Biochemist: A tyrosine flanked by leucines and arginines marks the site on our target, RNA polymerase sigma factor SigA2 from Synechococcales.

The target reads: MLAGEEELPSEKVEVDCMKGDLRTLLEKLPELQGRVLRMRYGIDGGEPMNLTGIGRILDISRDRVRNLERHGLNGLRQLSETVEAYAAC

The starting minibinder, 88 residues long, reads: SDEDEDEDEDEEENKRNRKILGEVISNLSGKLAKRIAKRIKAKAAAKRRAKVSKRGAKKLAKKIVKEGLFNLMGELDKYGERLALARQ

The two are predicted to dock like this:
Amino acid sequence: MLAGEEELPSEKVEVDCMKGDLRTLLEKLPELQGRVLRMRYGIDGGEPMNLTGIGRILDISRDRVRNLERHGLNGLRQLSETVEAYAAC
Amino acid sequence: SDEDEDEDEDEEENKRNRKILGEVISNLSGKLAKRIAKRIKAKAAAKRRAKVSKRGAKKLAKKIVKEGLFNLMGELDKYGERLALARQ
Repeated sequence: MLAGEEELPSEKVEVDCMKGDLRTLLEKLPELQGRVLRMRYGIDGGEPMNLTGIGRILDISRDRVRNLERHGLNGLRQLSETVEAYAAC
Repeated sequence: SDEDEDEDEDEEENKRNRKILGEVISNLSGKLAKRIAKRIKAKAAAKRRAKVSKRGAKKLAKKIVKEGLFNLMGELDKYGERLALARQ
């Protein structure tokens, strides 16, 4: 019978799945790259930070933070292209 | 005040980084849309859902590129909460 049609996933479930996928990819990055991205974009629930603030917390130069962000984003892009589904959505 | 204190010297790099982040969001949205479409038997509904998801991902990517600091998870949460409340 047709009960399955009314069980379509909500868009909240879609968002939760996307957030889970993103966090999984971040965990696959080198530690500092993942930390910089989480702080830069507010991934852990805090406010997004600028490069100067991140550098102050990590005790590294702003240029070093910029490079970590760049390499982290390139890694995320590569992972997002190659990793299959890993959330049981 | 504004959040542009890293502004000029990093502006090209910020733009490139945000473009890459937009590509990541688009890739994740595309993979998610395929998973959801496989669960939806009605082709028209599946196609409509994929179109909405793709449009939403493009809009988010453009916002990331245009704005400096962006609270990605917060924007995703707001979208999900609005939908959950509407389903009640």

Structural biologist: All the structures and outcomes here are computed predictions, so real binding may differ.

Biochemist: Binder Asn71, in a loop, grazes target Tyr41, Gly42 and Pro48. Is weaker binding predicted for asparagine 71 to alanine?

Structural biologist: Yes, weaker binding is predicted. The mutant cannot be placed reliably on the target, so the cause is uncertain.

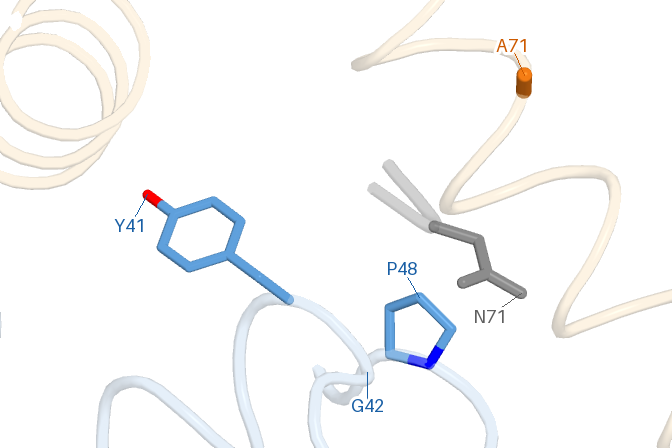
Asparagine 71 to alanine, overlaid on the earlier pose, with the old side chain gray, the new orange, and target Tyr41, Gly42 and Pro48 blue. Here and below, any dashes link polar atoms that lie close in one sampled model; only those that persist from model to model count as bonds in the text.

Biochemist: Binder Ser29, in helix 1, brushes target Met18. Serine 29 to alanine would impair predicted recognition. True?

Structural biologist: Not true; predicted recognition improves, making this the baseline, the design we build on. Alanine still brushes Met18, and binder Leu32 now packs there too. A helix-friendly methyl group probably suits this greasy spot.

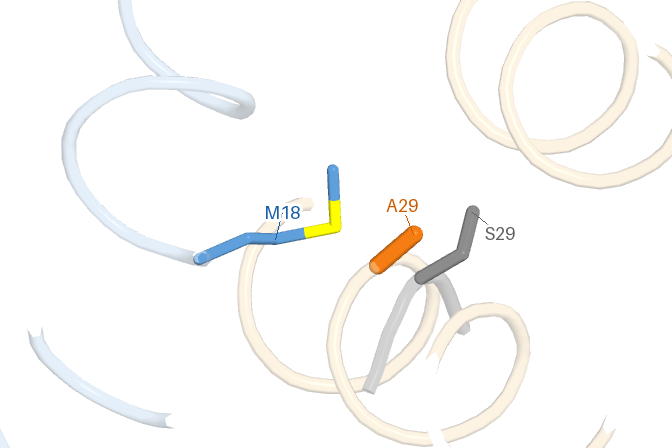
Serine 29 to alanine beside target Met18.

Biochemist: Binder Arg39 rests against target Cys89 and hydrogen-bonds to its backbone. What happens with arginine 39 to aspartate?

Structural biologist: Predicted binding gets weaker. Both contacts disappear, as does binder Glu13's salt bridge to target Arg66. Aspartate is presumably too short, and cannot donate that hydrogen bond.

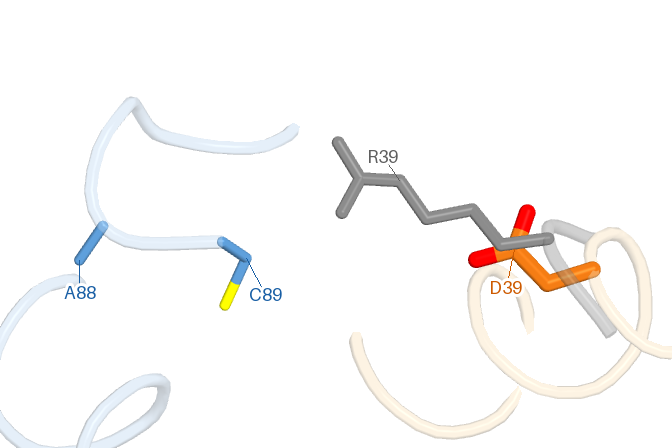
Arginine 39 to aspartate, with target Ala88 and Cys89.

Biochemist: The binder's terminal Gln88 skims target Met1. Is glutamine 88 to leucine expected to hold the target more firmly?

Structural biologist: No, about as firmly in the model, so the baseline stays. Leucine finds no lasting partner, suggesting this end contributes little.

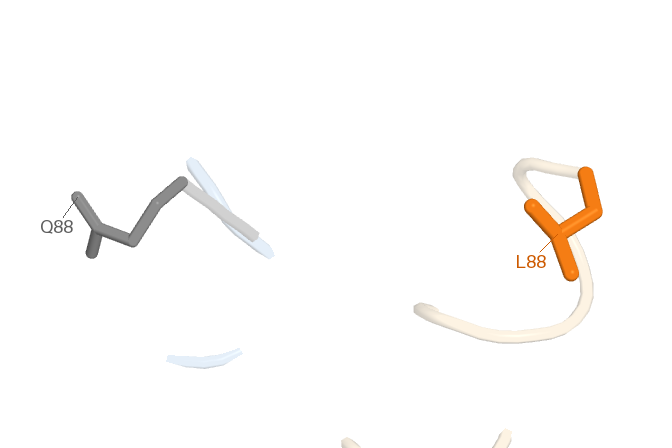
Glutamine 88 to leucine, overlaid on the new pose.

Biochemist: Binder Glu81, in helix 3, has no stable target contact. Would glutamate 81 to glutamine be preferred?

Structural biologist: No; neither is predicted to bind better. Glutamine also stays unengaged, so this charge seems dispensable.

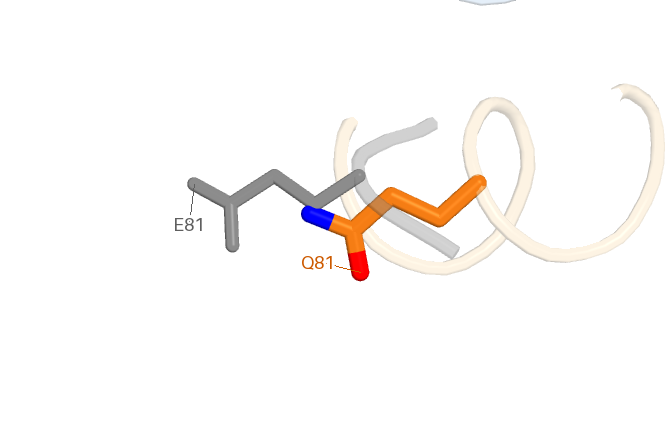
Glutamate 81 to glutamine, overlaid on the new pose.

Biochemist: Binder Asp77 forms a salt bridge with target Lys19. Is weaker binding expected from aspartate 77 to leucine?

Structural biologist: Yes, that is the prediction. The bridge goes, the binder shifts, and its Met73 and Leu83 lose packing against target Lys19 and Glu11, respectively. The charge pair probably positions helix 3.

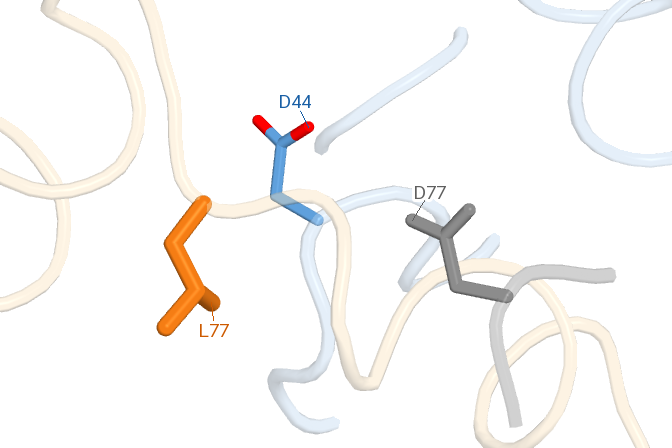
Aspartate 77 to leucine, overlaid on the new pose, with target Asp44.

Biochemist: In this baseline, binder Asn71 just reaches target Pro48. Asparagine 71 to serine would impair predicted recognition. True?

Structural biologist: Not true; modelled recognition stays steady, and asparagine remains. Serine lightly touches target Tyr41, Gly42 and Pro48. Given alanine's result, this loop may prefer a polar side chain.

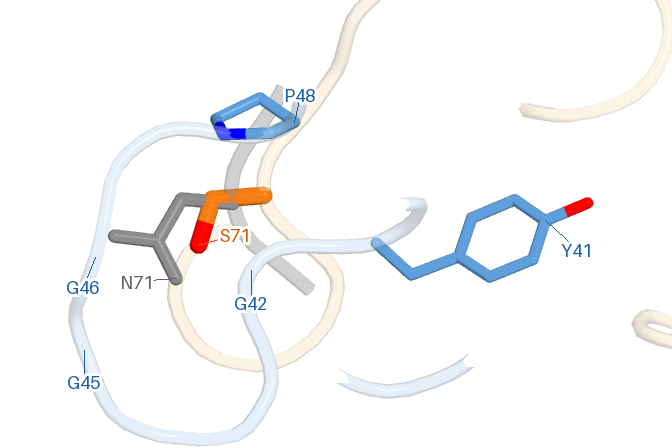
Asparagine 71 to serine, with target Tyr41, Gly42 and Pro48.

Biochemist: Binder Lys34, in helix 1, has no regular target partner. What happens with lysine 34 to alanine?

Structural biologist: Predicted binding improves greatly, and this becomes the baseline. Alanine has no partner either, but binder Leu32 gains packing with target Cys89, binder Ile36 with target Pro9, and binder Arg39 bonds to target Glu7's backbone. Alanine may steady the helix and ease repulsion in a very positive stretch.

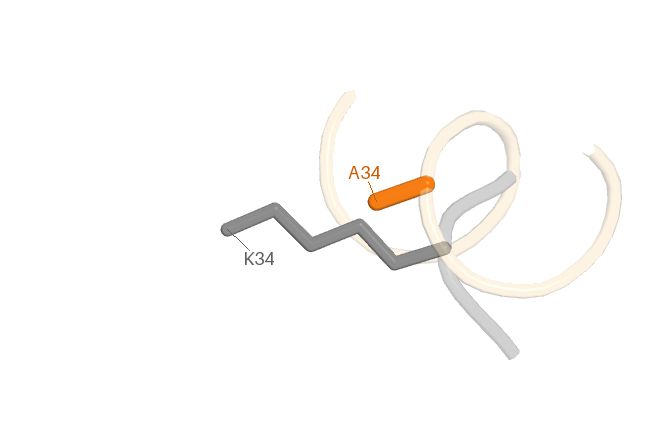
Lysine 34 to alanine in close-up.

Biochemist: Binder Glu13 pairs with target Arg66 and Arg70; binder Leu28 packs against target Asp21, Leu22 and Leu25; binder Arg49 holds target Glu14 and Pro9's backbone. Do glutamate 13 to tyrosine, leucine 28 to tyrosine and arginine 49 to histidine together give a firmer modelled hold?

Structural biologist: No, the predicted hold is similar, so none is kept. Tyr13 packs against target Arg66 and bonds to its backbone, Tyr28 additionally reaches target Met18, Ala85 and Tyr86, and His49 hydrogen-bonds to target Glu11. These gains may merely offset the lost salt bridges.

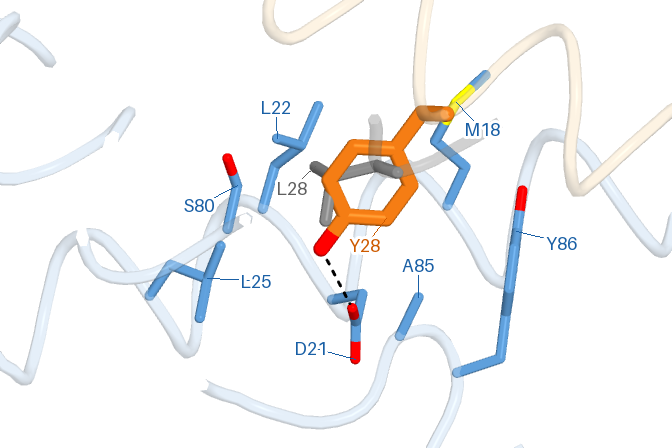
Leucine 28 to tyrosine among target Met18, Asp21, Leu22, Leu25, Ala85 and Tyr86.

Biochemist: Binder Leu69, in a loop, leans on target Pro48. Would leucine 69 to serine be preferred?

Structural biologist: No, the baseline is predicted to bind far better. Serine loses Pro48, and binder Asn71 and Lys31 lose hydrogen bonds to the target's backbone. Leucine's nonpolar bulk probably braces the loop.

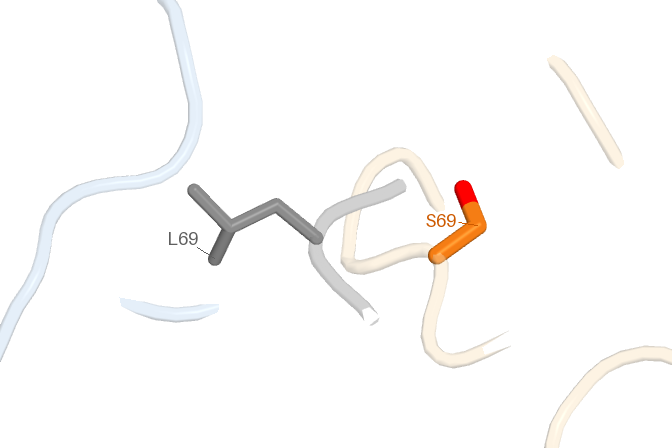
Leucine 69 to serine, overlaid on the new pose.

Biochemist: Binder Ser1, Gly56 and Lys78 lack persistent target contacts. Is weaker binding expected from serine 1 to asparagine, glycine 56 to leucine and lysine 78 to leucine together?

Structural biologist: Yes, much weaker binding is predicted. None of the replacements engages the target, yet binder Leu28, Leu32 and Arg39 lose contacts. The effect looks indirect, with no single substitution isolated.

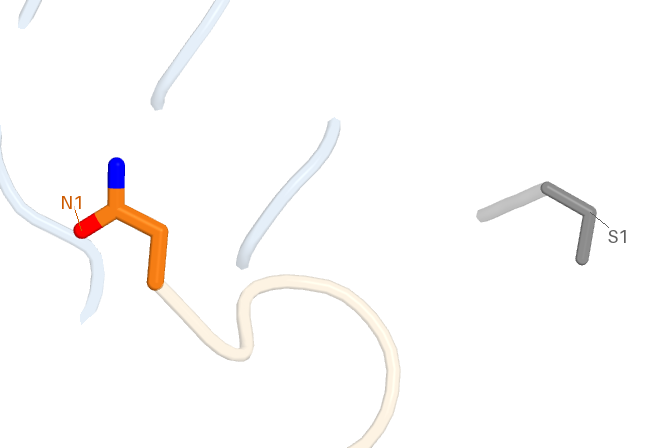
Serine 1 to asparagine, overlaid on the new pose.

Biochemist: Binder Lys31 hydrogen-bonds to the backbone of target Ser80 and Val83. Lysine 31 to alanine would impair modelled recognition. True?

Structural biologist: True, predicted recognition suffers badly. Alanine packs against Val83 but cannot make those bonds. Lysine's long reach and amino group likely secure the end of that target helix.

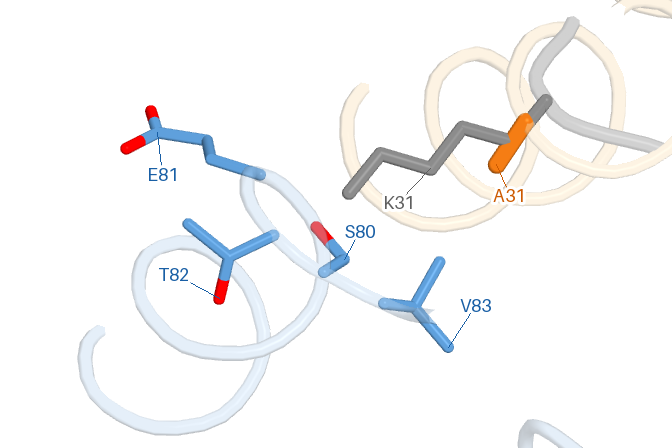
Lysine 31 to alanine, with target Ser80 through Val83.

Biochemist: What happens if serine 1 to asparagine and glycine 56 to leucine come with alanine 42 to aspartate? Binder Ala42, in a loop, also lacks a settled target contact.

Structural biologist: Predicted binding improves, and all three enter the baseline. Asn1 grazes target Arg56, the others remain unengaged, and some contacts elsewhere vanish, so contacts don't explain the gain. Compared with the related triple mutant, adding Asp42, keeping Lys78, or both could matter.

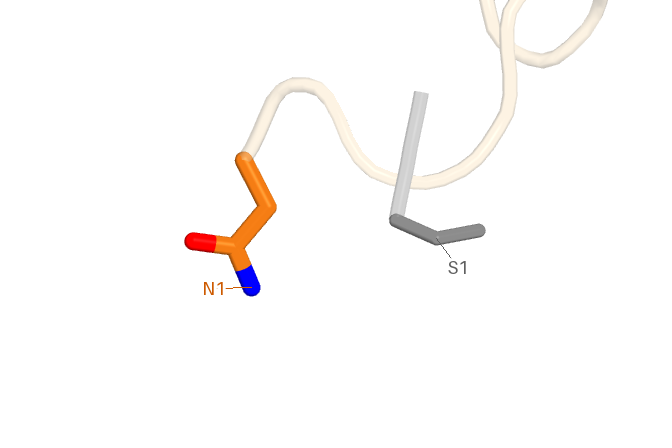
Serine 1 to asparagine, with the old binder overlaid on this mutant's pose.

Biochemist: Binder Leu21 nestles against target Tyr41 and Leu73, binder Ser53 skims target Glu14, and binder Leu76 lies against target Lys19. Are leucine 21 to phenylalanine, serine 53 to glutamine and leucine 76 to phenylalanine predicted to hold the target more firmly?

Structural biologist: No, far less firmly in the model. Gln53 still skims Glu14, and both rings reach additional target residues, including Leu22, but binder Arg87 loses its salt bridge to target Glu14. The rings may crowd the interface, though blame cannot be apportioned.

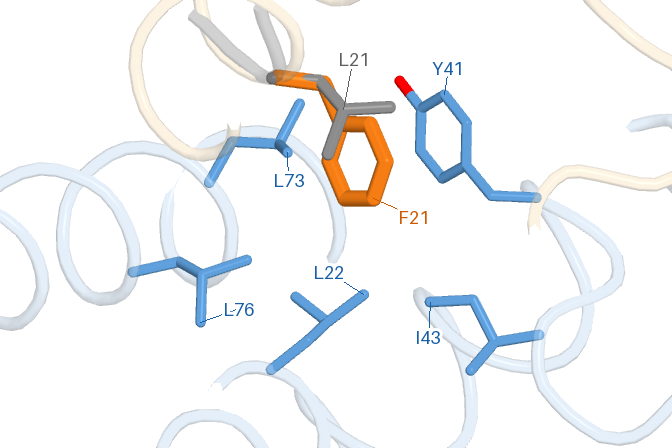
Leucine 21 to phenylalanine among target Leu22, Tyr41, Ile43, Leu73 and Leu76.

Biochemist: Binder Glu9, in the acidic opening loop, currently has no consistent partner. Would glutamate 9 to tryptophan be preferred?

Structural biologist: No; neither is expected to bind better, so glutamate stays. Tryptophan lies against target Arg66, but a contact from a presumably flexible loop may add little.

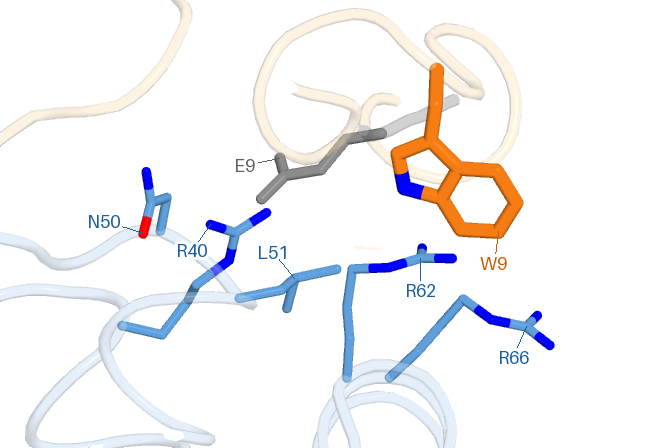
Glutamate 9 to tryptophan, with target Arg40, Arg62 and Arg66.

Biochemist: Binder Asp4 brushes target Asn50, binder Glu9 remains free, and binder Ala84 sits against target Glu11. Is weaker binding predicted for aspartate 4 to histidine, glutamate 9 to valine and alanine 84 to aspartate?

Structural biologist: Yes, far weaker binding is expected. His4 and Val9 find no lasting partners. Asp84 bonds to target Glu11's backbone but brings like charges together. Repulsion is plausible, although this mutant doesn't isolate it.

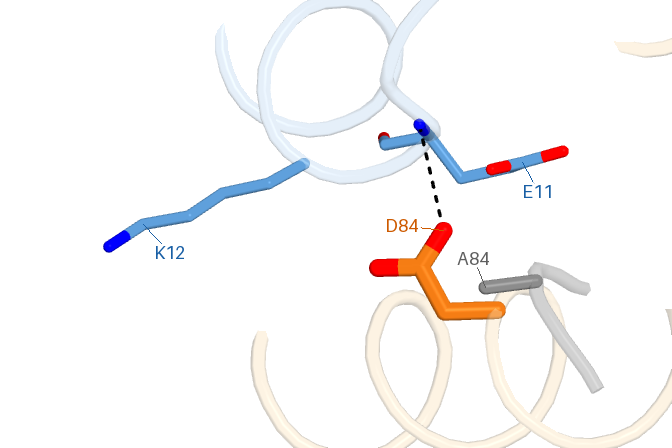
Alanine 84 to aspartate beside target Glu11 and Lys12.

Biochemist: Binder Asp8 is unengaged, binder Leu21 meets target Tyr41 and Leu73, and binder Ile25 grazes target Met18 and Leu22. Aspartate 8 to asparagine, leucine 21 to phenylalanine and isoleucine 25 to leucine would impair modelled recognition. True?

Structural biologist: True, predicted recognition falls sharply. Asn8 stays free, Phe21 adds target Leu22, and binder Leu25 grazes only Met18. Binder Arg87 again loses its bridge to target Glu14. Both mutants carrying Phe21 fare poorly, which suggests excess bulk without proving it.

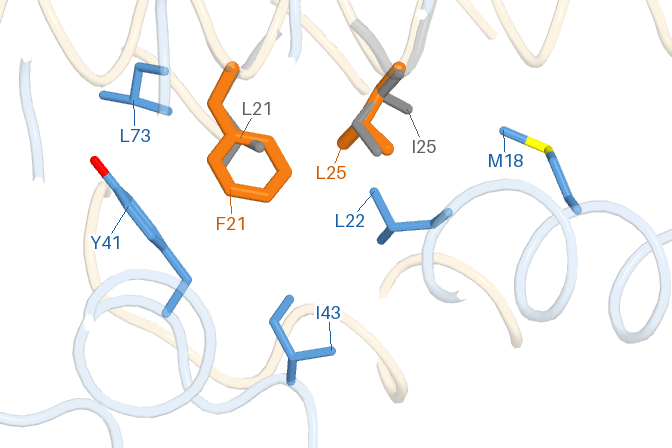
Leucine 21 to phenylalanine and isoleucine 25 to leucine, with target Met18, Leu22, Tyr41 and Leu73.

Biochemist: Which design comes out best overall?

Structural biologist: The one combining serine 1 to asparagine, serine 29 to alanine, lysine 34 to alanine, alanine 42 to aspartate and glycine 56 to leucine. It is predicted to bind far better than the start, with a confidently modelled interface.

Its sequence is: NDEDEDEDEDEEENKRNRKILGEVISNLAGKLAARIAKRIKDKAAAKRRAKVSKRLAKKLAKKIVKEGLFNLMGELDKYGERLALARQ

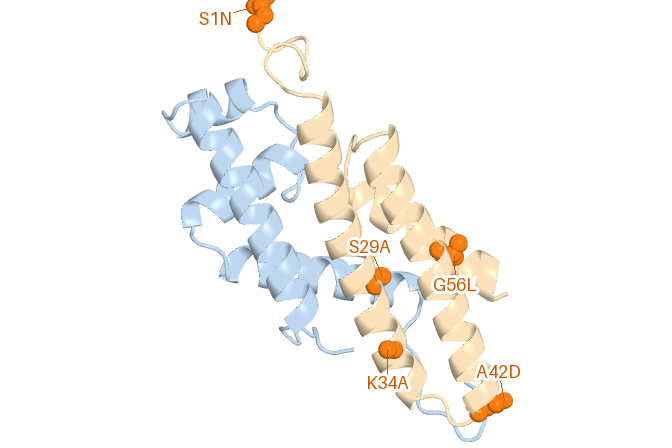
The final complex, with the target pale blue, the binder pale orange and the substituted side chains as orange spheres.

Biochemist: So what does this target want from a binder?

Structural biologist: The predictions favor an aliphatic face on helix 1: binder Ile20, Leu21, Val24 and Leu28 against target Tyr41, Leu73, Leu76 and Leu22. They favor alanine at binder positions 29 and 34, long hydrogen-bond donors at 31 and 39 to reach the target's backbone, leucine at 69, and a small polar residue at 71. Around that core, charges are complementary: binder Glu13, Glu23 and Asp77 meet target Arg66, Arg77 and Lys19, while binder Arg87 meets target Glu11 and Glu14.

They disfavor giving up the binder's Lys31, Arg39, Leu69 or Asp77. More tentatively, since these come with other substitutions, they argue against phenylalanine at 21 and an acid at 84.